User: The target is a DUF433 domain-containing protein from Nocardia: MNDRDPMPGKQEIGERTIALVIQMHQWGLTPSRILREIIRLYPNVSTPELMDVMRSAFSLPYPAVQCIGGWWADGTGELSDTDLDAFLVEEISRHYRSGTP

The starting nanobody, numbered sequentially along its chain, is: EVQLVESGGGLVQPGGSLRLSCAASRFNISFVRMYWVRQAPGKGLEWVSEIRARGASIKYPDSVKGRFTISRDNAKNTLYLQMNSLRPEDTAVYYCAASNRNISGFSPSDLDYRGQGTLVTVSS

Backbone model:
Amino acid sequence: MNDRDPMPGKQEIGERTIALVIQMHQWGLTPSRILREIIRLYPNVSTPELMDVMRSAFSLPYPAVQCIGGWWADGTGELSDTDLDAFLVEEISRHYRSGTP
Amino acid sequence: EVQLVESGGGLVQPGGSLRLSCAASRFNISFVRMYWVRQAPGKGLEWVSEIRARGASIKYPDSVKGRFTISRDNAKNTLYLQMNSLRPEDTAVYYCAASNRNISGFSPSDLDYRGQGTLVTVSS
């Protein structure tokens, strides 16, 4: 999805981005793909901001997202996409209950 | 702030043992590559142990293999180095260090975090 503006006037990765993350998850995207889409939309996003978005989207405790600190979109991180996805898929499955009233 | 704080250094006789500890704060050591590195007087940094994030491997150079053991307590977010059969050439400042990159070979420029160090002196 192309964004008309490259960046809002303030640095806010807020409710719209959280909603987008949930939607991408519902479409079947893996956590690593979701993180890459956030980075595409916000090229200057920080690792703590990525952690916060994933925490908010999936009701994850802070320890569950710390794996993001060992991962990089350019593939040079200590954790590969496969490693990251394995950790986060498990944590999302444990804490996130899509479709509950 | 990310911090790595080493402790457990001191003066020990040749053949003795020491256990170094490294307490980490504000990042989770289980998801990064952890090292013990040392610097002897007038020398550059030398790695002496490596433990990978995925638990896939632990590595030592030949100079310490069989004498040093790296370990990690994820619940306490603490890295350890058990040093046995110490020799005078093990005298150095020992640093706990981390890289969040999957690197080939050791380079000091690839370390993302490093503590202030703890001095180990092996002398009779």

Reply: All structures and binding outcomes here are computed predictions, not measurements.

User: Would mutating the binder's Arg101 to Tyr make predicted binding better or worse?

Reply: Arg101, in CDR3, lies against the target's Trp72 and Thr76, hydrogen-bonds to Thr76 and forms a salt bridge with Asp74. The variant is predicted to bind worse. It has no reliable placement, but tyrosine's inability to supply the positive charge may matter.

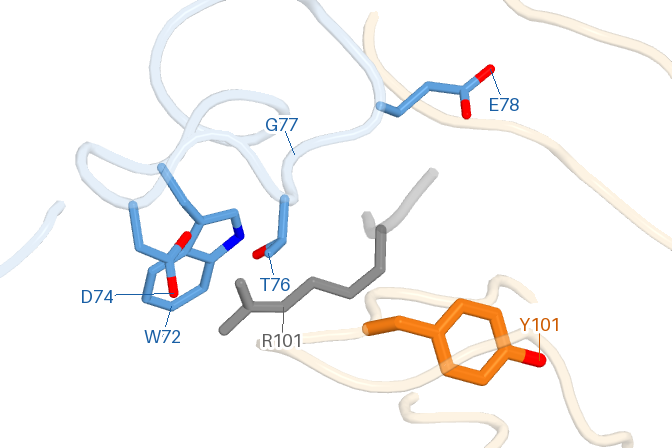
Arg101 to Tyr overlaid on the earlier pose, with the old side chain gray, the new orange, and target residues including Trp72, Asp74 and Thr76 blue. Throughout, dashed lines are the polar contacts of just the one model drawn; only those that persist from model to model count as bonds in the text.

User: Evaluate the effect of Asn100 to Ile with Asn102 to Leu.

Reply: These CDR3 asparagines make backbone-to-backbone hydrogen bonds with the target's Glu78 and Thr76, respectively. Predicted affinity decreases. The new contacts are uncertain; hydrophobic side chains may disturb the loop, though neither mutation can be singled out.

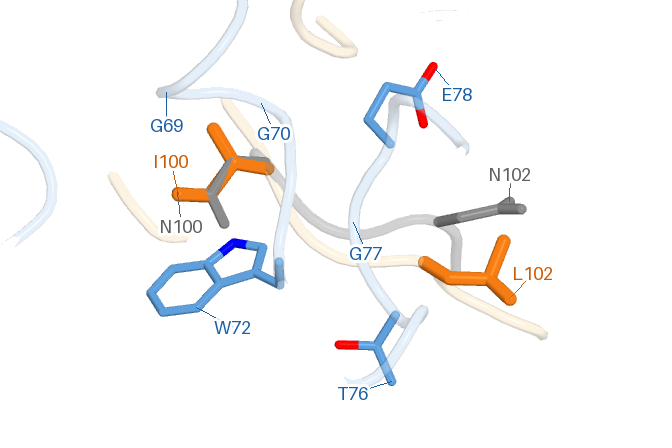
Asn100 to Ile and Asn102 to Leu, overlaid near target Trp72, Thr76 and Glu78.

User: I only have budget for predicted improvements. Does Ser109 to Gly qualify?

Reply: Ser109, in CDR3, makes no consistent target contact. The variant doesn't qualify; computed binding goes down. No dependable pose emerges, and contacts don't explain why, although glycine could loosen the loop.

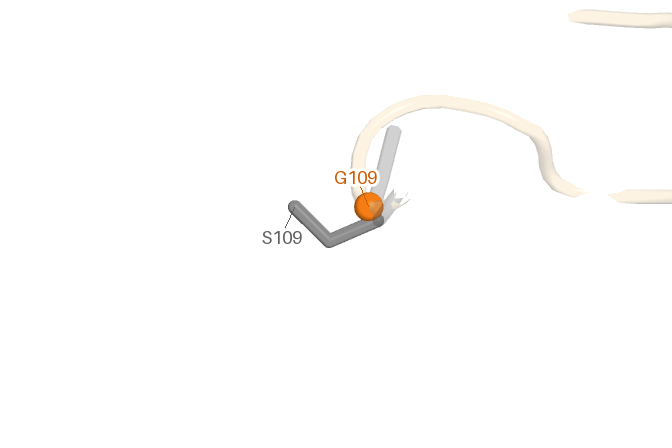
Ser109 to Gly on the earlier pose, with no target residue nearby.

User: Would Arg101 to Lys fare better or worse than the working design?

Reply: Arg101 touches the target's Trp72, Asp74 and Thr76. Lysine is predicted to bind worse. Its placement is unresolved, but charge alone seems insufficient: arginine's flat, charged, hydrogen-bonding tip offers a combination that both lysine and tyrosine lack.

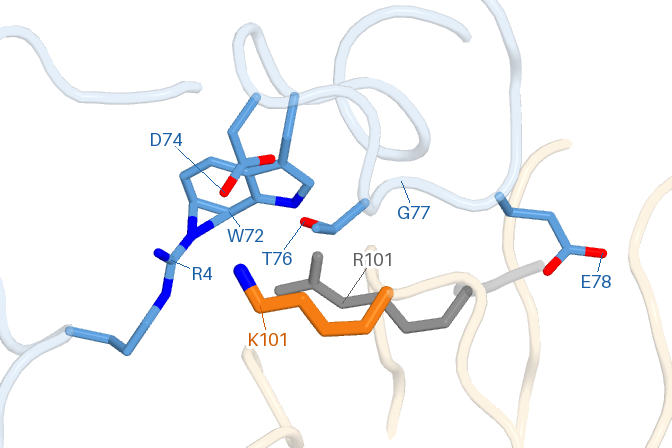
Arg101 to Lys beside target Trp72, Asp74 and Thr76.

User: How does Arg54 to Ser affect modelled affinity?

Reply: Arg54, in CDR2, rests against the target's Asp83 in a salt bridge. Modelled affinity decreases. The complex is poorly defined, plausibly because short, neutral serine cannot replace that charge pair.

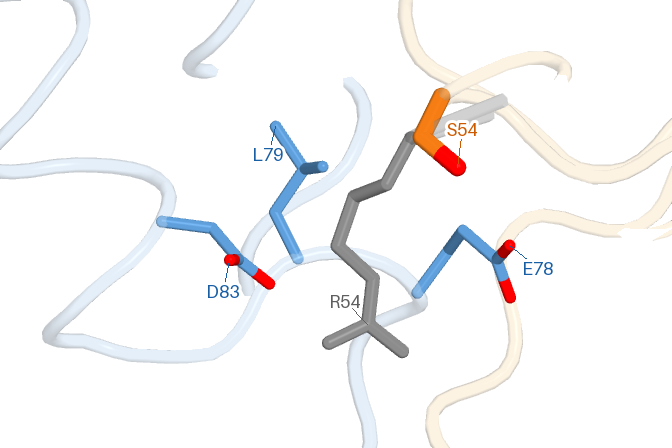
Arg54 to Ser, overlaid near target Glu78, Leu79 and Asp83.

User: Does Val32 to Phe earn a place in my budget?

Reply: Val32, in CDR1, only grazes the target's Glu78. The variant qualifies; predicted binding goes up, and it becomes the working design. Phe32 settles against target Gly69, whose backbone also gains a hydrogen bond from the binder's Asn100. Glycine has no side chain, so it probably leaves helix surface open for the ring to cover.

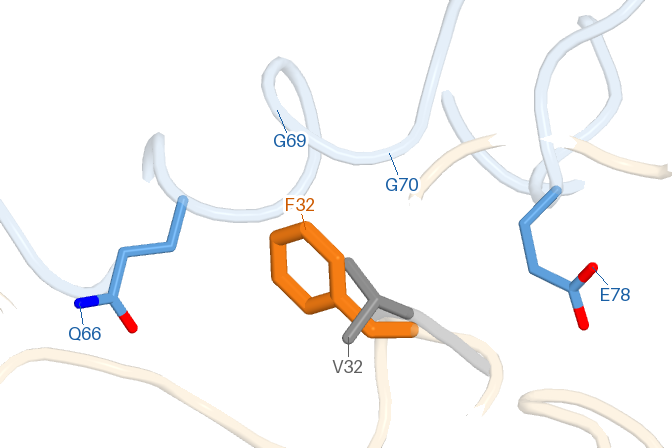
Val32 to Phe beside target Gln66, Gly69, Gly70 and Glu78.

User: Is Arg52 to Ser better or worse than that design?

Reply: Arg52, in CDR2, leans on the target's Glu78 and forms a salt bridge with it. Predicted binding is far worse. No trustworthy pose remains, suggesting that pairing this acid with arginine helps anchor the binder.

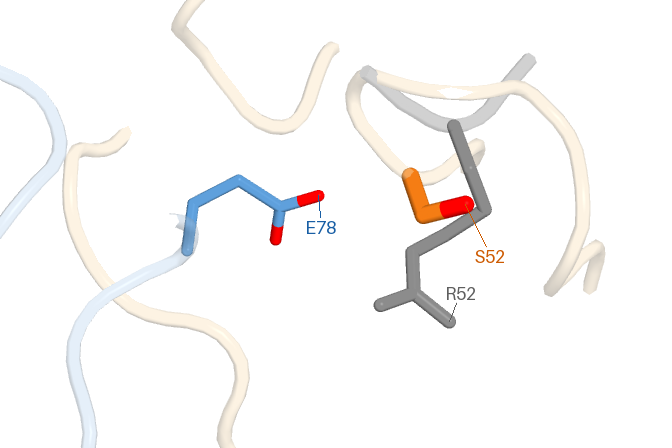
Arg52 to Ser beside target Glu78.

User: Evaluate Asn102 to Arg together with Pro108 to Leu.

Reply: In CDR3, Asn102 bonds to the backbone of target Thr76, while Pro108 has no lasting target contact. Computed affinity drops sharply. The new contacts are unclear, and either mutation might alter the loop's shape.

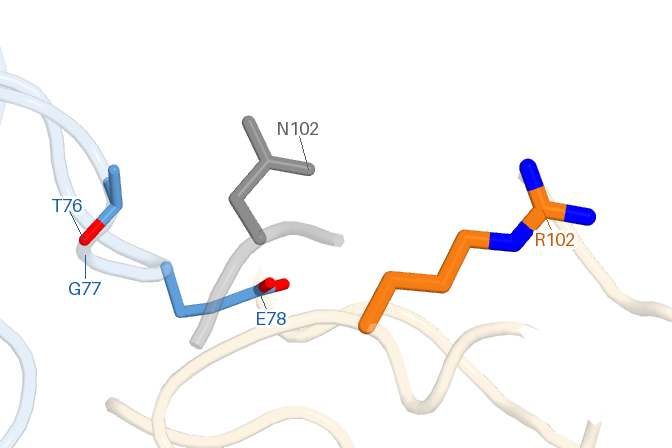
Asn102 to Arg, overlaid near target Thr76, Gly77 and Glu78.

User: Does Asn100 to Ser qualify for the budget?

Reply: Asn100 now hydrogen-bonds to the target's Gly69 backbone, Glu78 backbone and Trp72, and also rests against that tryptophan. The variant doesn't qualify; predicted binding falls steeply. It cannot be placed reliably, and the shorter serine may not sustain the whole network in this design.

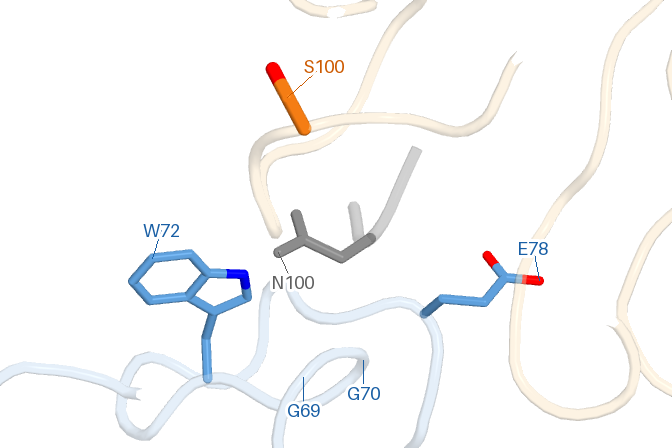
Asn100 to Ser, overlaid near target Gly69, Trp72 and Glu78.

User: Would Ala53 to Trp with Asn100 to Ser do better or worse?

Reply: Ala53, in CDR2, touches the target's Glu78 and hydrogen-bonds to it through its own backbone; Asn100 links target Gly69, Trp72 and Glu78. The pair is predicted to bind far better, and both mutations enter the working design.

Trp53 keeps the Glu78 contacts, spreads over target Leu79 and Asp83, and hydrogen-bonds to Asp83. Ser100 keeps the bonds to Trp72 and Glu78 but not Gly69. Elsewhere, binder Asn28 gains contact with target Gln66, and binder Arg54 stops resting against Asp83. Since Ser100 alone does badly, the gain points to Trp53, whose broad ring probably buries surface that alanine cannot reach.

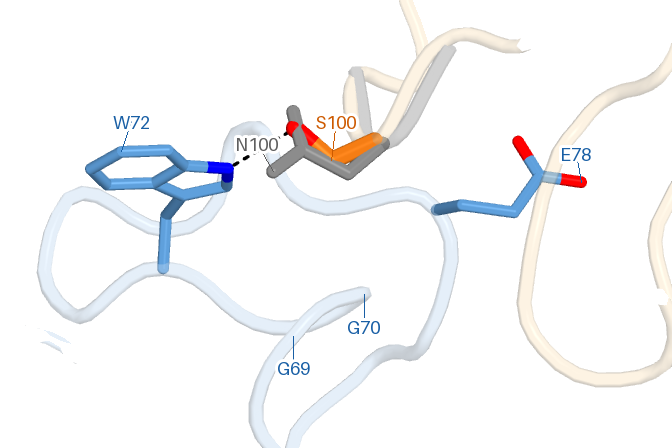
Asn100 to Ser beside target Gly69, Gly70, Trp72 and Glu78.

User: What does Ser100 to Phe do to expected affinity?

Reply: Ser100 hydrogen-bonds to the target's Trp72 and Glu78 backbone. Expected affinity decreases greatly. The pose is uncertain, but phenylalanine lacks the hydroxyl and may crowd this spot.

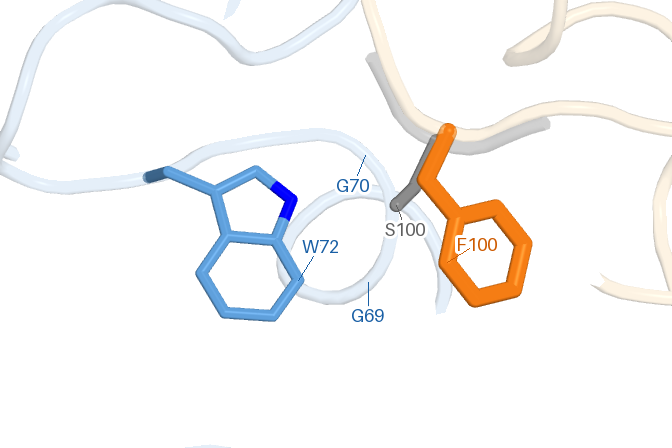
Ser100 to Phe beside target Gly69, Gly70 and Trp72.

User: Is Ile29 to Phe with Asn102 to Arg worth funding?

Reply: Ile29, in CDR1, has no regular target contact; Asn102 pairs with the backbone of target Thr76. The variant doesn't qualify; modelled binding goes far down. No clear pose emerges, and this pair alone cannot show which mutation is responsible.

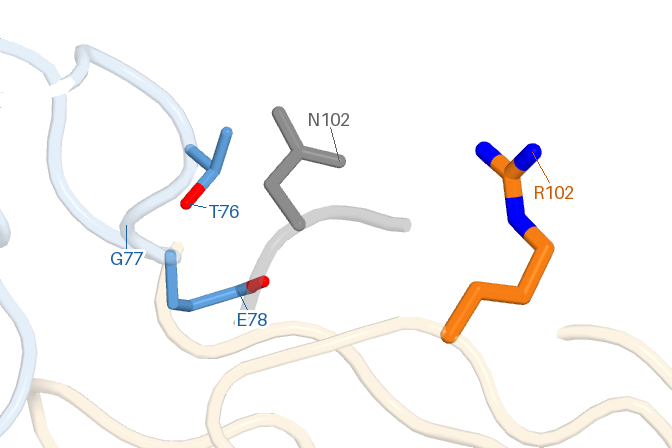
Asn102 to Arg on the earlier pose, near target Thr76, Gly77 and Glu78.

User: Is Ile29 to Phe alone better or worse than the working design?

Reply: Ile29 has no stable partner on the target. Predicted binding is far worse. Placement is unreliable and contacts offer no explanation, though a larger ring might distort CDR1.

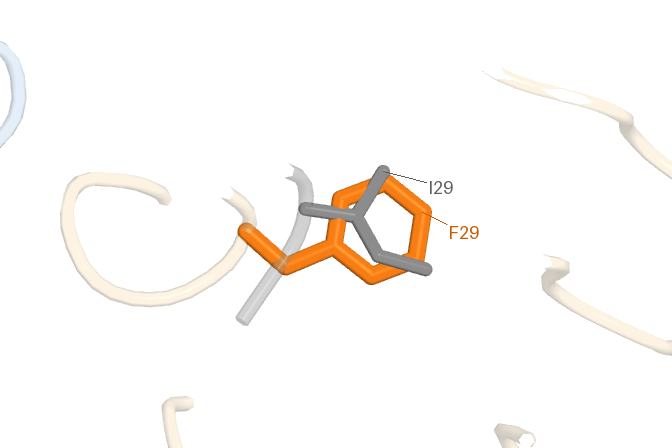
Ile29 to Phe on the earlier pose, with no target residue nearby.

User: Evaluate Asn102 to Arg alone.

Reply: Asn102 meets target Thr76 backbone to backbone. Computed affinity decreases sharply, so each mutation of that pair hurts separately. The complex is unresolved; arginine may disfavor the loop shape that this bond needs.

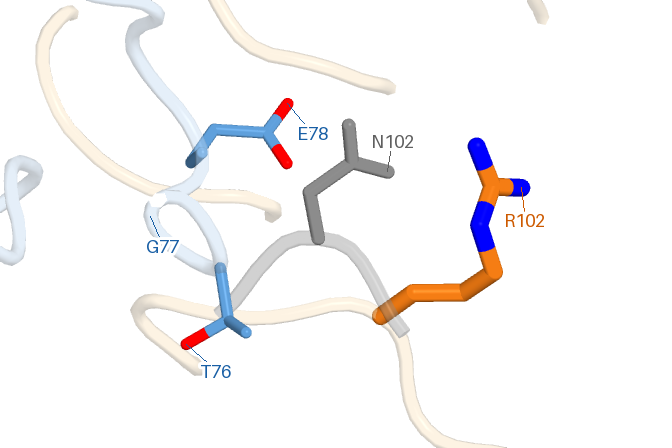
Asn102 to Arg, superimposed beside target Thr76, Gly77 and Glu78.

User: Does Ser100 to Gln with Asn102 to Leu make the budget?

Reply: Ser100 bonds to the target's Trp72 and Glu78, and Asn102 to its Thr76. The variant doesn't qualify; predicted binding drops heavily. Without a dependable pose, I can only infer that one or both replacements upset the close backbone pairing.

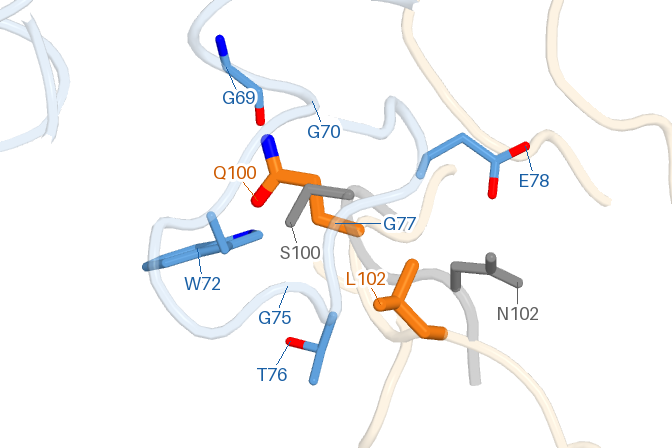
Ser100 to Gln and Asn102 to Leu, overlaid near target Trp72, Thr76 and Glu78.

User: Would Ser30 to Gln be better or worse?

Reply: Ser30, in CDR1, makes no persistent target contact. The variant is predicted to bind better and becomes the working design. Gln30 makes none either, and binder Trp53 loses its hydrogen bond to target Asp83, so the contacts don't explain the gain.

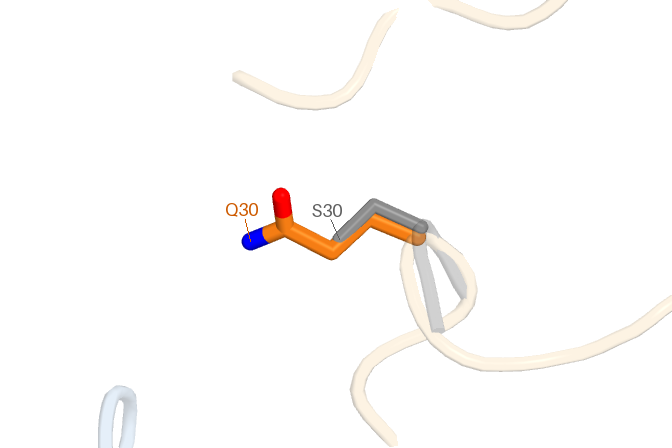
Ser30 to Gln, with no target residue nearby.

User: Evaluate the effect of Phe32 to Tyr.

Reply: Phe32 sits against the target's Gly69. Predicted affinity decreases greatly. The binder shifts, Tyr32 finds no consistent contact, and binder Arg33 no longer lies against target Glu78. The added hydroxyl may be hard to accommodate where the plain ring fits.

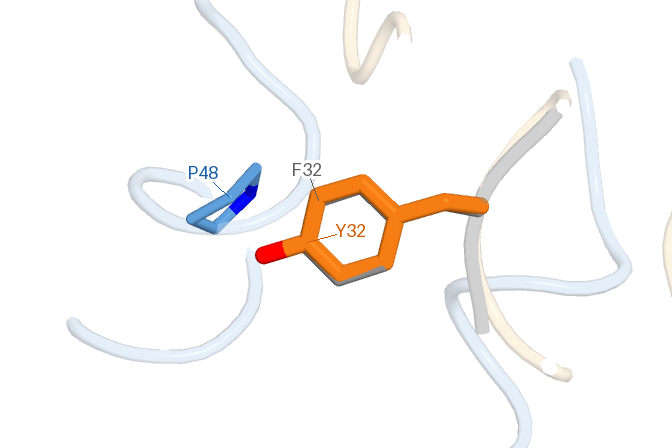
Phe32 to Tyr near target Pro48, with the old binder laid onto the new pose.

User: Which design is best overall, and what does this target want?

Reply: The best carries Ser30 to Gln, Val32 to Phe, Ala53 to Trp and Asn100 to Ser. It has a confidently modelled interface and is predicted to bind far better than the start: EVQLVESGGGLVQPGGSLRLSCAASRFNIQFFRMYWVRQAPGKGLEWVSEIRWRGASIKYPDSVKGRFTISRDNAKNTLYLQMNSLRPEDTAVYYCAASSRNISGFSPSDLDYRGQGTLVTVSS

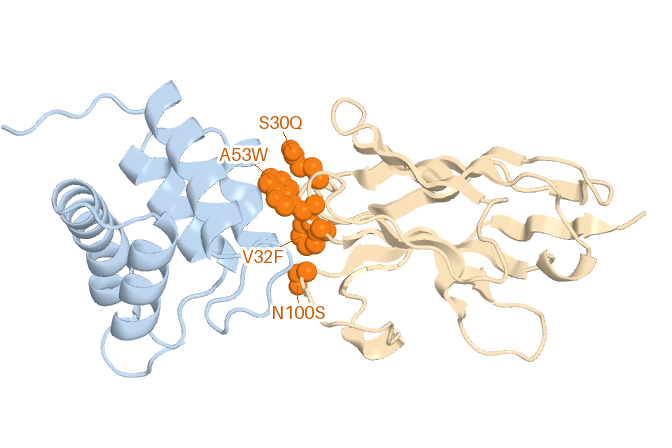
The final complex, with the target pale blue, the binder pale orange and mutated side chains as orange spheres.

The predictions favor arginines facing the target's acidic loop: binder Arg33 and Arg52 at Glu78, and Arg101 at Asp74, where even lysine falls short. They also favor aromatic rings on the neighboring surface. Binder Phe32 covers target Gly69, Trp53 spans Glu78, Leu79, Asp83 and Phe87, and the unvaried Phe31 touches Gln66, Cys67, Leu79 and Phe87.

In CDR3, they favor small polar residues where the backbone pairs with target Glu78 and Thr76: serine at 100, provided Trp53 is present, and asparagine at 102. They disfavor bulky replacements there, trading interface arginines for serine, and tyrosine at 32. They also disfavor Phe29 and Gly109 in the binder, so a loop position without target contacts is not necessarily free to change.